Designing a minibinder against a phage protein

A surface that mixes hydrophobic, polar and charged groups poses a chemical problem: a binder must cover the oily side chains without stripping water from polar atoms that it cannot pair. The target here, a phage protein from bacteria, presents such a surface across its helices and loops. All structures and binding outcomes below are computed predictions, not measurements.

Target sequence: MTTYEPDLSWNIWKEQPKNNAPGIPMPDDEKVKVEITWPDIETFERLIGNDSTFATFITLTKHCATKITGFSLHGEPIETGAELAAVRAGRTSKARELAINIGSYIFKESLLDEEEEKN

Starting minibinder, 92 residues: EEEDEEEEEEEEEEDEEEEEEEEELIEAIDKILFRIFKLLIKDPNISKETKKSVRKVVHDVSQPPYNEEELVALLQKLKKLLVLLEEEILRR

Folding the sequences together gives this model.
């Protein structure tokens, strides 16, 4: 089990830096956090069988993000990757951004791991 | 807390023409990424340097929102990276 803090701009900053004003970082207890349960090799290869990279990212989020805290949409908490993947989202939706971000993280750490020098 | 802050997801005030151009770029990016993805799965001996480059581009793709200039730049990076990856595989 791994806890991931999405590195999306709106999860890093409560108020982004502008011109001469420093930003306000998102407090740790207000950040969106995601618990990831890593799939075994057979499951991972099955989940990667999509025709689209973006669809693959969302599928990974759906099946591997077992708990999401700190994220709500229209006043309703979204608490799992499966719930997040089911949200009807527009092109600029935070839900879609979050789903892609989580899935891309799972993909990078599963397939592109470079632990030798990785921070 | 029924404020308009949650409606930021519904602010679709951008031009439809601009949205269509972005969609075409996103689809092209997706296609090339998927091809890179398949090559990485097929060939486990890809160099660490190539994997690092792919990881960086995947990170960039994970950082919406994009404007058209950013999408064009991502697409060019992906095209170059695909060529490099294919050349690396052919050297074996």
């Amino acid at each position: 089990m791994t806890t991931y803090e999405p590195d999306l701009s709106w999860n890093i900053w409560k108020e982004q830096p502008k011109n001469n004003a420093p930003g306000i970082p998102m407090p740790d207890d207000e950040k969106v956090k995601v618990e990831i349960t890593w799939p075994d090799i057979e499951t991972f290869e099955r989940l990667i069988g999509n025709d689209s990279t973006f669809a693959t990212f969302i599928t990974l989020t759906k099946h591997c993000a077992t708990k999401i805290t700190g994220f709500s949409l229209h006043g309703e908490p979204i608490e799992t990757g499966a719930e997040l993947a089911a949200v009807r989202a527009g092109r600029t939706s935070k839900a879609r951004e979050l789903a892609i971000n989580i899935g891309s993280y799972i993909f990078k750490e599963s397939l592109l791991d470079e632990e030798e020098e990785k921070n | 807390e029924e404020e308009d802050e949650e409606e930021e997801e519904e602010e679709e005030e951008e031009d439809e023409e601009e949205e269509e151009e972005e969609e075409e770029l996103i689809e092209a990016i997706d296609k090339i990424l998927f091809r890179i993805f398949k090559l990485l799965i097929k060939d486990p001996n890809i160099s660490k340097e190539t994997k690092k480059s792919v990881r960086k581009v995947v990170h960039d793709v994970s950082q919406p929102p994009y404007n058209e200039e950013e999408l064009v730049a991502l697409l060019q990076k992906l095209k170059k990276l695909l060529v490099l990856l294919e050349e690396e595989i052919l050297r074996r």

Each variant is made from, and compared with, the parent sequence, meaning the best design so far. Residues belong to the binder unless identified as the target's.

Problem: What does E9→I + H59→R do?

Solution: The variant is predicted to bind worse. Position 9 has no stable target contact, and either residue at 59, in the second helix, only grazes target D7 and K108. The binder shifts, but these contacts do not explain the loss.

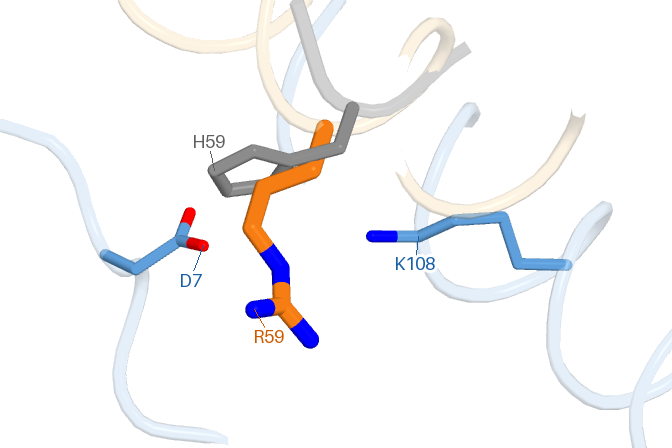
H59→R near target D7 and K108, with the old side chain gray, the new one orange and target residues blue. Here and below, any dashes link polar atoms that lie close in one sampled model; the discussion ignores those that don't recur across predictions.

Problem: How does E8→K + F37→N fare?

Solution: It is expected to be a weaker binder. F37, in the first helix, rests against target I48, F107 and L111. Asparagine keeps only F107 of these and hydrogen-bonds to target T53. Since position 8 is off the interface, lost hydrophobic packing is the likely cause.

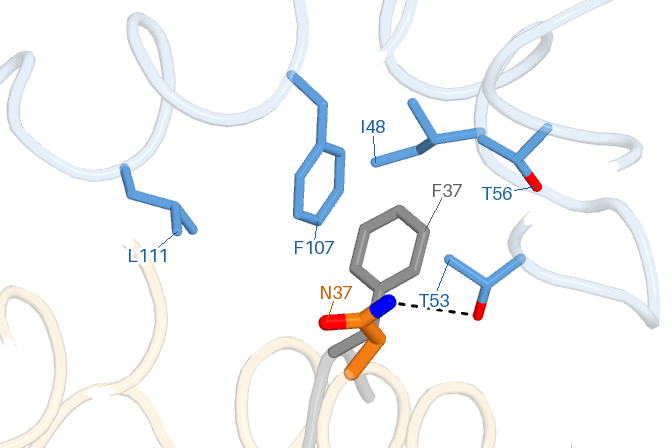
F37→N among target I48, T53, F107 and L111.

Problem: What follows from E23→D + P65→A?

Solution: Predicted binding is about unchanged. D23 forms a salt bridge with target R91, while alanine gives up the loop proline's glancing contact with target E97. Gains and losses here and elsewhere may cancel, and the parent sequence stays.

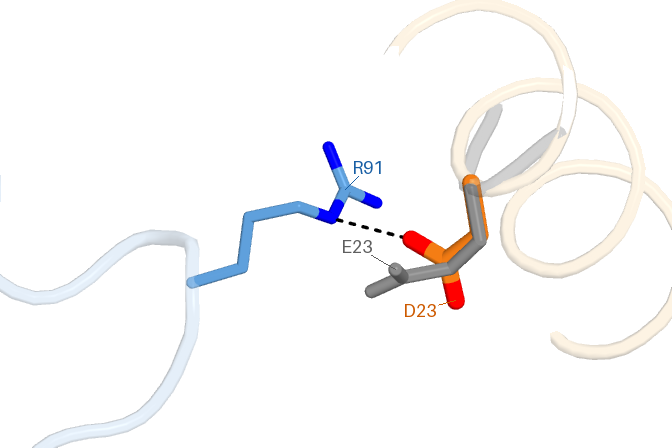
E23→D beside target R91.

Problem: How does E6→L + E12→N compare?

Solution: It is expected to bind about as well, and is not kept. Neither of these first-helix positions engages the target steadily, before or after mutation.

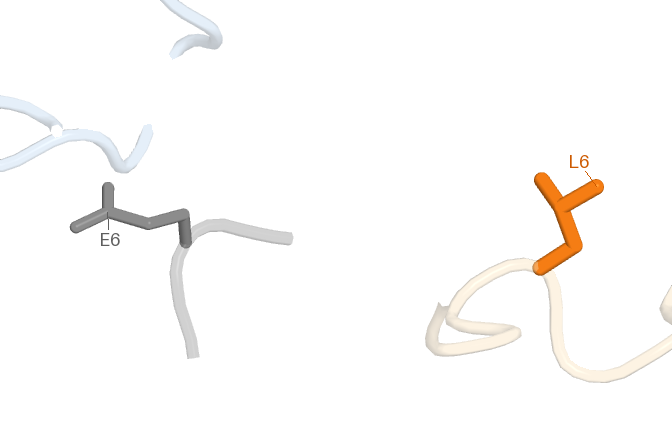
E6→L, with the old binder laid onto the new pose and no target residue near enough to draw.

Problem: What happens with L33→N + Q63→N?

Solution: Predicted binding is far worse. In the parent sequence, L33 lies against target T53 and loop residue Q63 hydrogen-bonds to target D7. The variant cannot be placed reliably, so its contacts are unknown and neither mutation can be singled out.

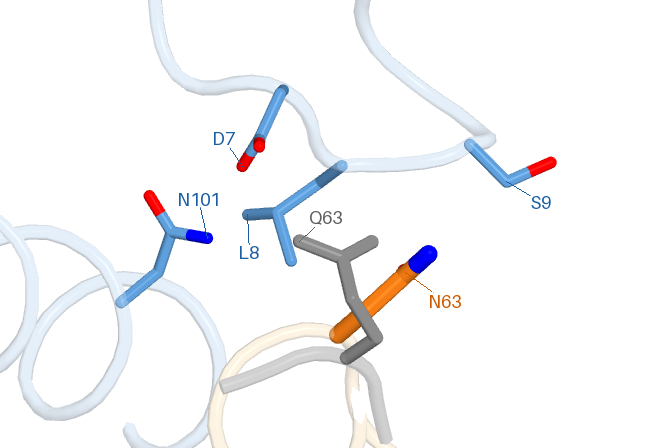
Q63→N near target D7, L8, S9 and N101.

Problem: What is the effect of E6→T + V61→W?

Solution: Expected binding stays about level, so neither mutation is retained. Position 6 remains out of contact. In the second helix, tryptophan keeps valine's contact with target F54, reaches target F57 and hydrogen-bonds to target T53. However, the binder shifts and D30 and F34 lose hydrogen bonds, perhaps offsetting those gains.

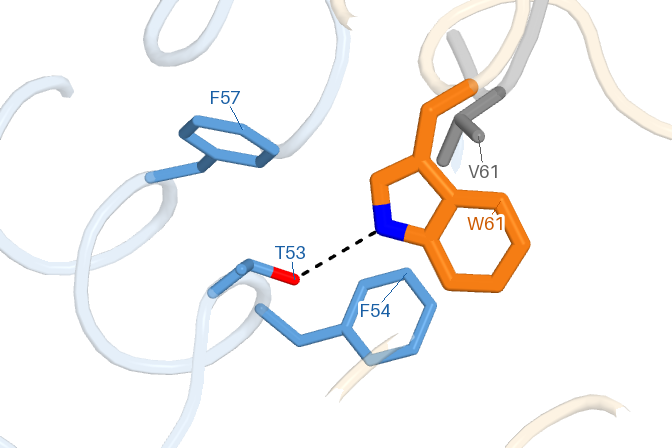
V61→W against target T53, F54 and F57.

Problem: Where does E8→D + P64→R lead?

Solution: The variant is expected to be a weaker binder. Position 8 makes no lasting contact. Arginine at 64 touches target E97 as proline does, but brings positive charge near target R96. Repulsion or a less rigid loop could account for the result.

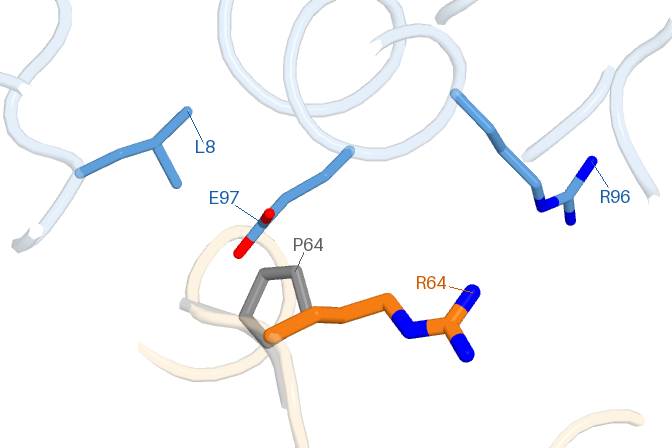
P64→R near target L8, R96 and E97.

Problem: What does F37→I + K52→L do?

Solution: It is predicted to bind far better and becomes the parent sequence. The smaller, branched I37 keeps target F107 and trades target I48 and L111 for T53 and F57. L52 meets target L112, where lysine had no steady partner. The binder shifts, and K48 and K51 gain polar contacts with target N119 and E116. A closer hydrophobic fit is plausible, although the two mutations' shares cannot be separated.

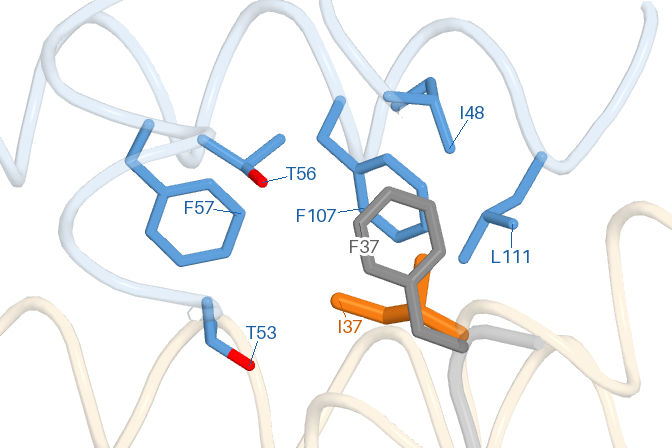
F37→I among target I48, T53, F57, F107 and L111.

Problem: How does E10→L + K48→R fare?

Solution: It is expected to be a stronger binder, and both mutations are carried forward. Position 10 is off the interface. R48, in the second helix, hydrogen-bonds to the backbone of target E116 and N119, as lysine did. Elsewhere, S62 regains a backbone hydrogen bond to target N101 and P64 meets target L8. These may help, but the contacts do not reveal which mutation matters.

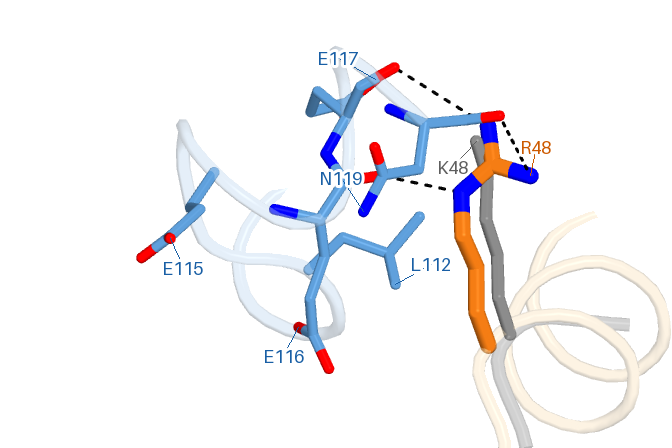
K48→R near target L112, E116 and N119.

Problem: What follows from E7→L + I26→E?

Solution: The variant is predicted to bind much worse. Position 7 has no stable contact, whereas I26, in the first helix, covers target F54. Glutamate pairs with target R91 instead, and that salt bridge apparently cannot replace the nonpolar contact.

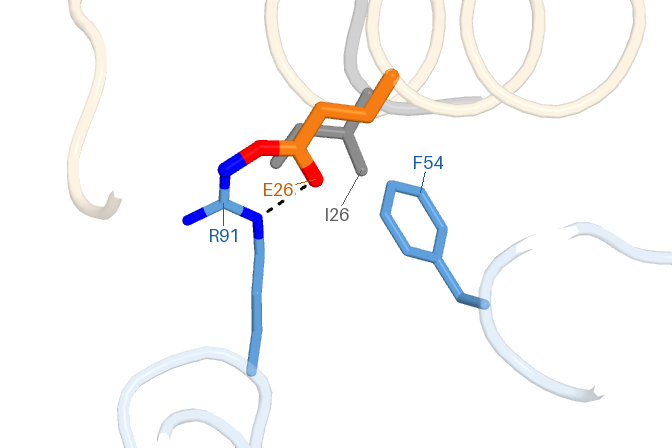
I26→E near target F54 and R91.

Problem: How does E23→K + V61→R compare?

Solution: It is expected to be a far weaker binder. K23 finds no partner. R61 still touches target F54 and hydrogen-bonds to target T53, but I26 and D30 lose their packing against that ring. Tryptophan was tolerated at 61 in an earlier parent sequence, so charge may matter more than bulk.

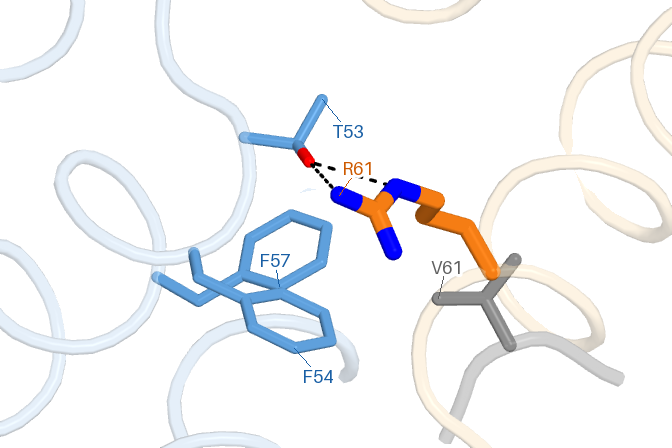
V61→R against target T53, F54 and F57.

Problem: What happens with F34→H + R55→K?

Solution: Predicted binding falls sharply. F34, in the first helix, lies along target N50 through T53, while histidine packs against only D51 of that stretch. In the second helix, K55 preserves salt bridges to target E109 and E117 but loses arginine's hydrogen bond to the backbone of target K108. Either loss could contribute.

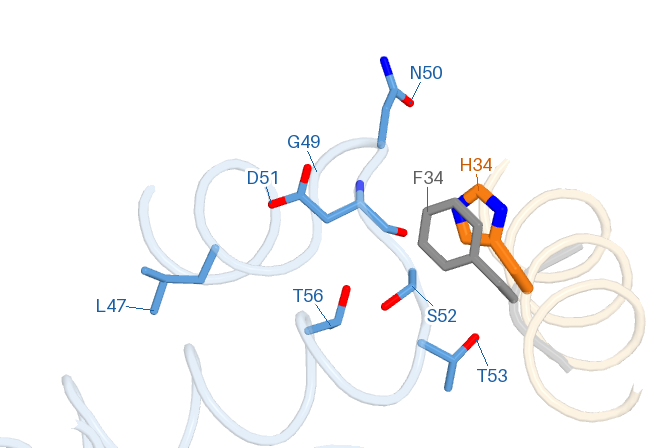
F34→H beside target N50, D51, S52 and T53.

Problem: What is the effect of F34→D + V58→T?

Solution: This is expected to be a much weaker binder. D34 keeps the backbone hydrogen bond to target T53 but none of the ring's packing. T58 puts a hydroxyl near target F57 and loses valine's contact with target F107. Added polarity probably suits these packed positions poorly.

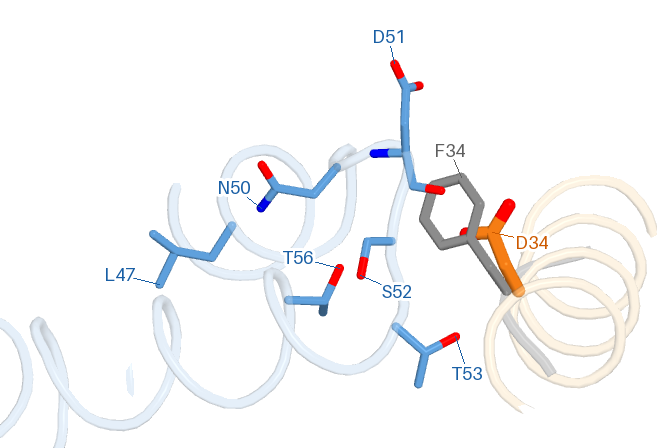
F34→D beside target N50, D51, S52 and T53.

Problem: Where does F34→H + R55→D lead?

Solution: The variant is predicted to bind far worse. Histidine again covers less of the target loop. D55 still touches target K108 but loses the salt bridges to target E109 and E117, which it may repel. Because both H34 variants do poorly, the cost of reversing the charge is unclear.

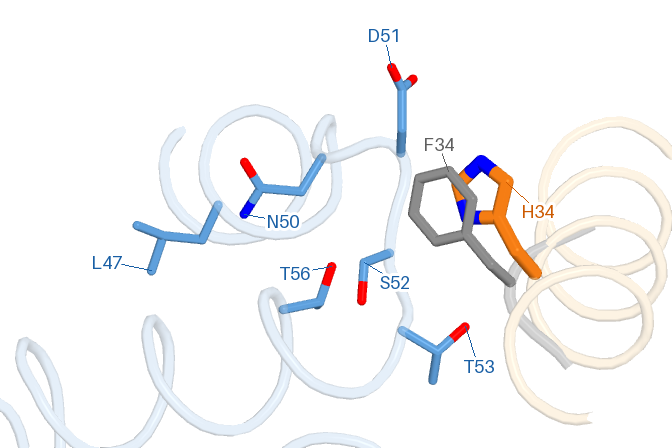
F34→H near target L47, N50, D51, S52 and T53.

Problem: What does F34→M + S62→N do?

Solution: It is expected to be a weaker binder. Flexible methionine packs against only target D51, suggesting that hydrophobicity alone cannot replace the ring. N62, at the end of the second helix, meets target F57, I100 and S104 but loses the backbone hydrogen bond to target N101, which may also count.

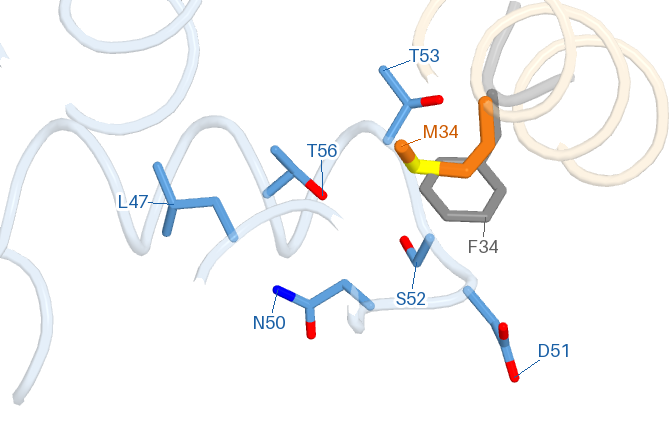
F34→M beside target N50, D51, S52 and T53.

Problem: How does I41→T + L52→I fare?

Solution: Predicted binding is much worse. I41 sits against target I48 and L52 against target L112, but their replacements only brush those partners. A shorter, polar side chain at 41 and different branching at 52 seem to loosen a hydrophobic contact on each helix.

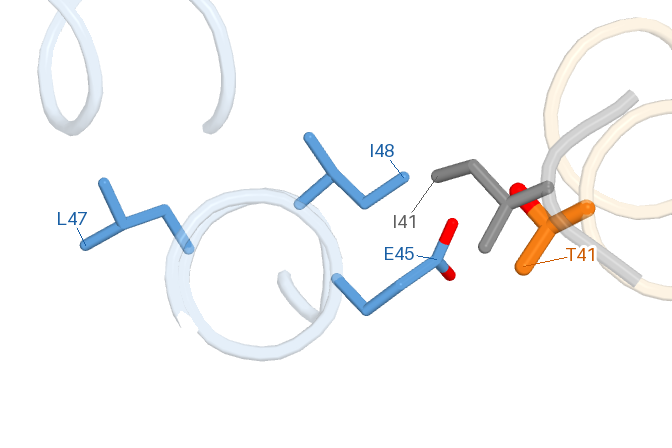
I41→T near target E45, L47 and I48.

Problem: What follows from E23→Y + F34→Y?

Solution: The variant is predicted to bind worse. Y23 makes no steady contact. Y34 retains the backbone hydrogen bond to target T53, yet packs against only target D51. The added hydroxyl may prevent the ring from settling along the loop.

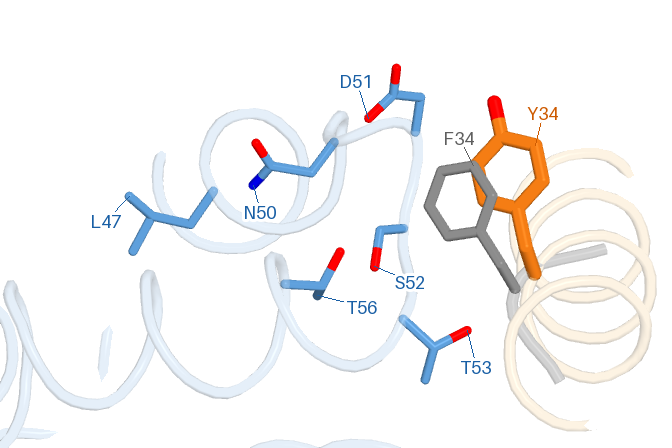
F34→Y beside target N50, D51, S52 and T53.

Problem: How does E23→R + D30→K compare?

Solution: It is expected to be a far weaker binder. R23 has no stable partner. D30, in the first helix, forms a hydrogen-bond network with target S52 and T53, of which lysine keeps only the bond from its own backbone. I26 also loses target F54. A long, positive donor probably cannot stand in for a short acceptor.

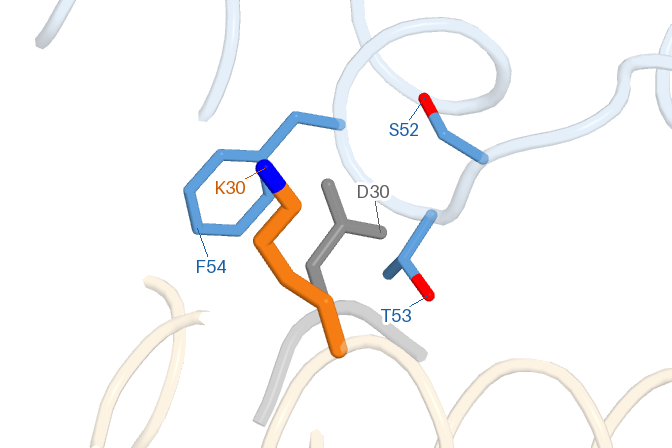
D30→K against target S52, T53 and F54.

Problem: What happens with D30→L + P65→R?

Solution: The variant is predicted to bind far worse, and its placement on the target is uncertain. Leucine cannot make aspartate's side-chain hydrogen bonds to target S52 and T53, a likely cause. P65 has no steady contact, but replacing it could alter the loop.

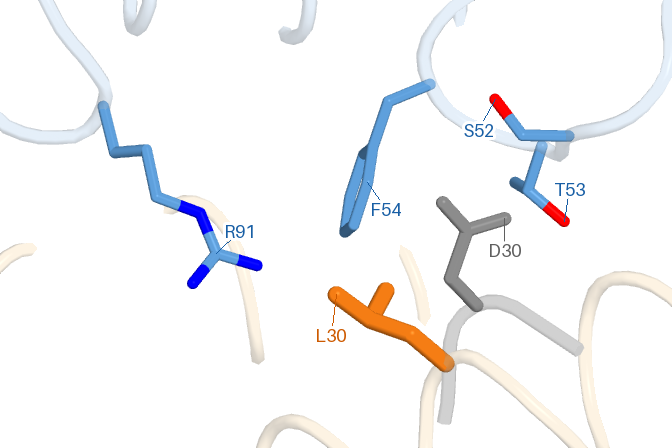
D30→L near target S52, T53, F54 and R91, with the variant laid onto the earlier design's pose.

The best design carries E10→L + F37→I + K48→R + K52→L. It is predicted to bind far better than the start, with a confidently modelled interface.

Final sequence: EEEDEEEEELEEEEDEEEEEEEEELIEAIDKILFRIIKLLIKDPNISRETKLSVRKVVHDVSQPPYNEEELVALLQKLKKLLVLLEEEILRR

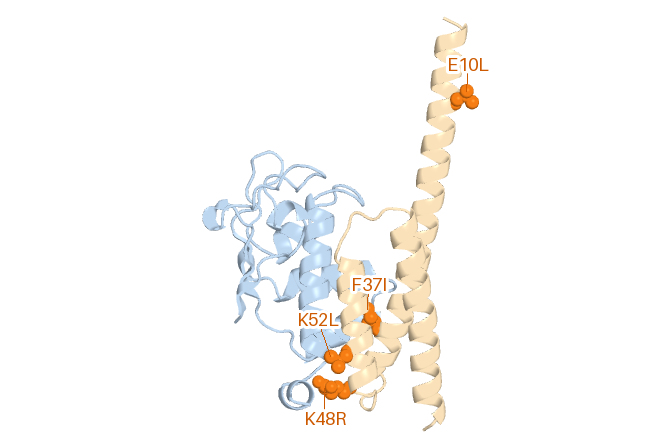
The final complex, with the target pale blue, the binder pale orange and side chains that differ from the start as orange spheres.

The predictions favor two helices with well-fitted hydrophobic side chains and specific polar contacts, although paired mutations make each position's role an inference. On the first helix, they favor I26 against target F54, aspartate at 30 for target S52 and T53, and phenylalanine at 34 along target N50 through T53. Aliphatic residues suit 33, 37 and 41, which together cover target I48, T53, F57 and F107.

On the second helix, they favor leucine at 52 for target L112, valine at 58 for target F57 and F107, and an uncharged, hydrophobic residue at 61 for target F54. Basic side chains at 48, 51 and 55 complement the target's acidic C-terminal region through salt bridges and bonds to its backbone.

The predictions disfavor replacing D30 or F34, making the hydrophobic contacts polar, and placing positive charge at 64 near target R96. An added salt bridge or hydrogen bond brings no assured gain in predicted binding, especially when it displaces existing packing.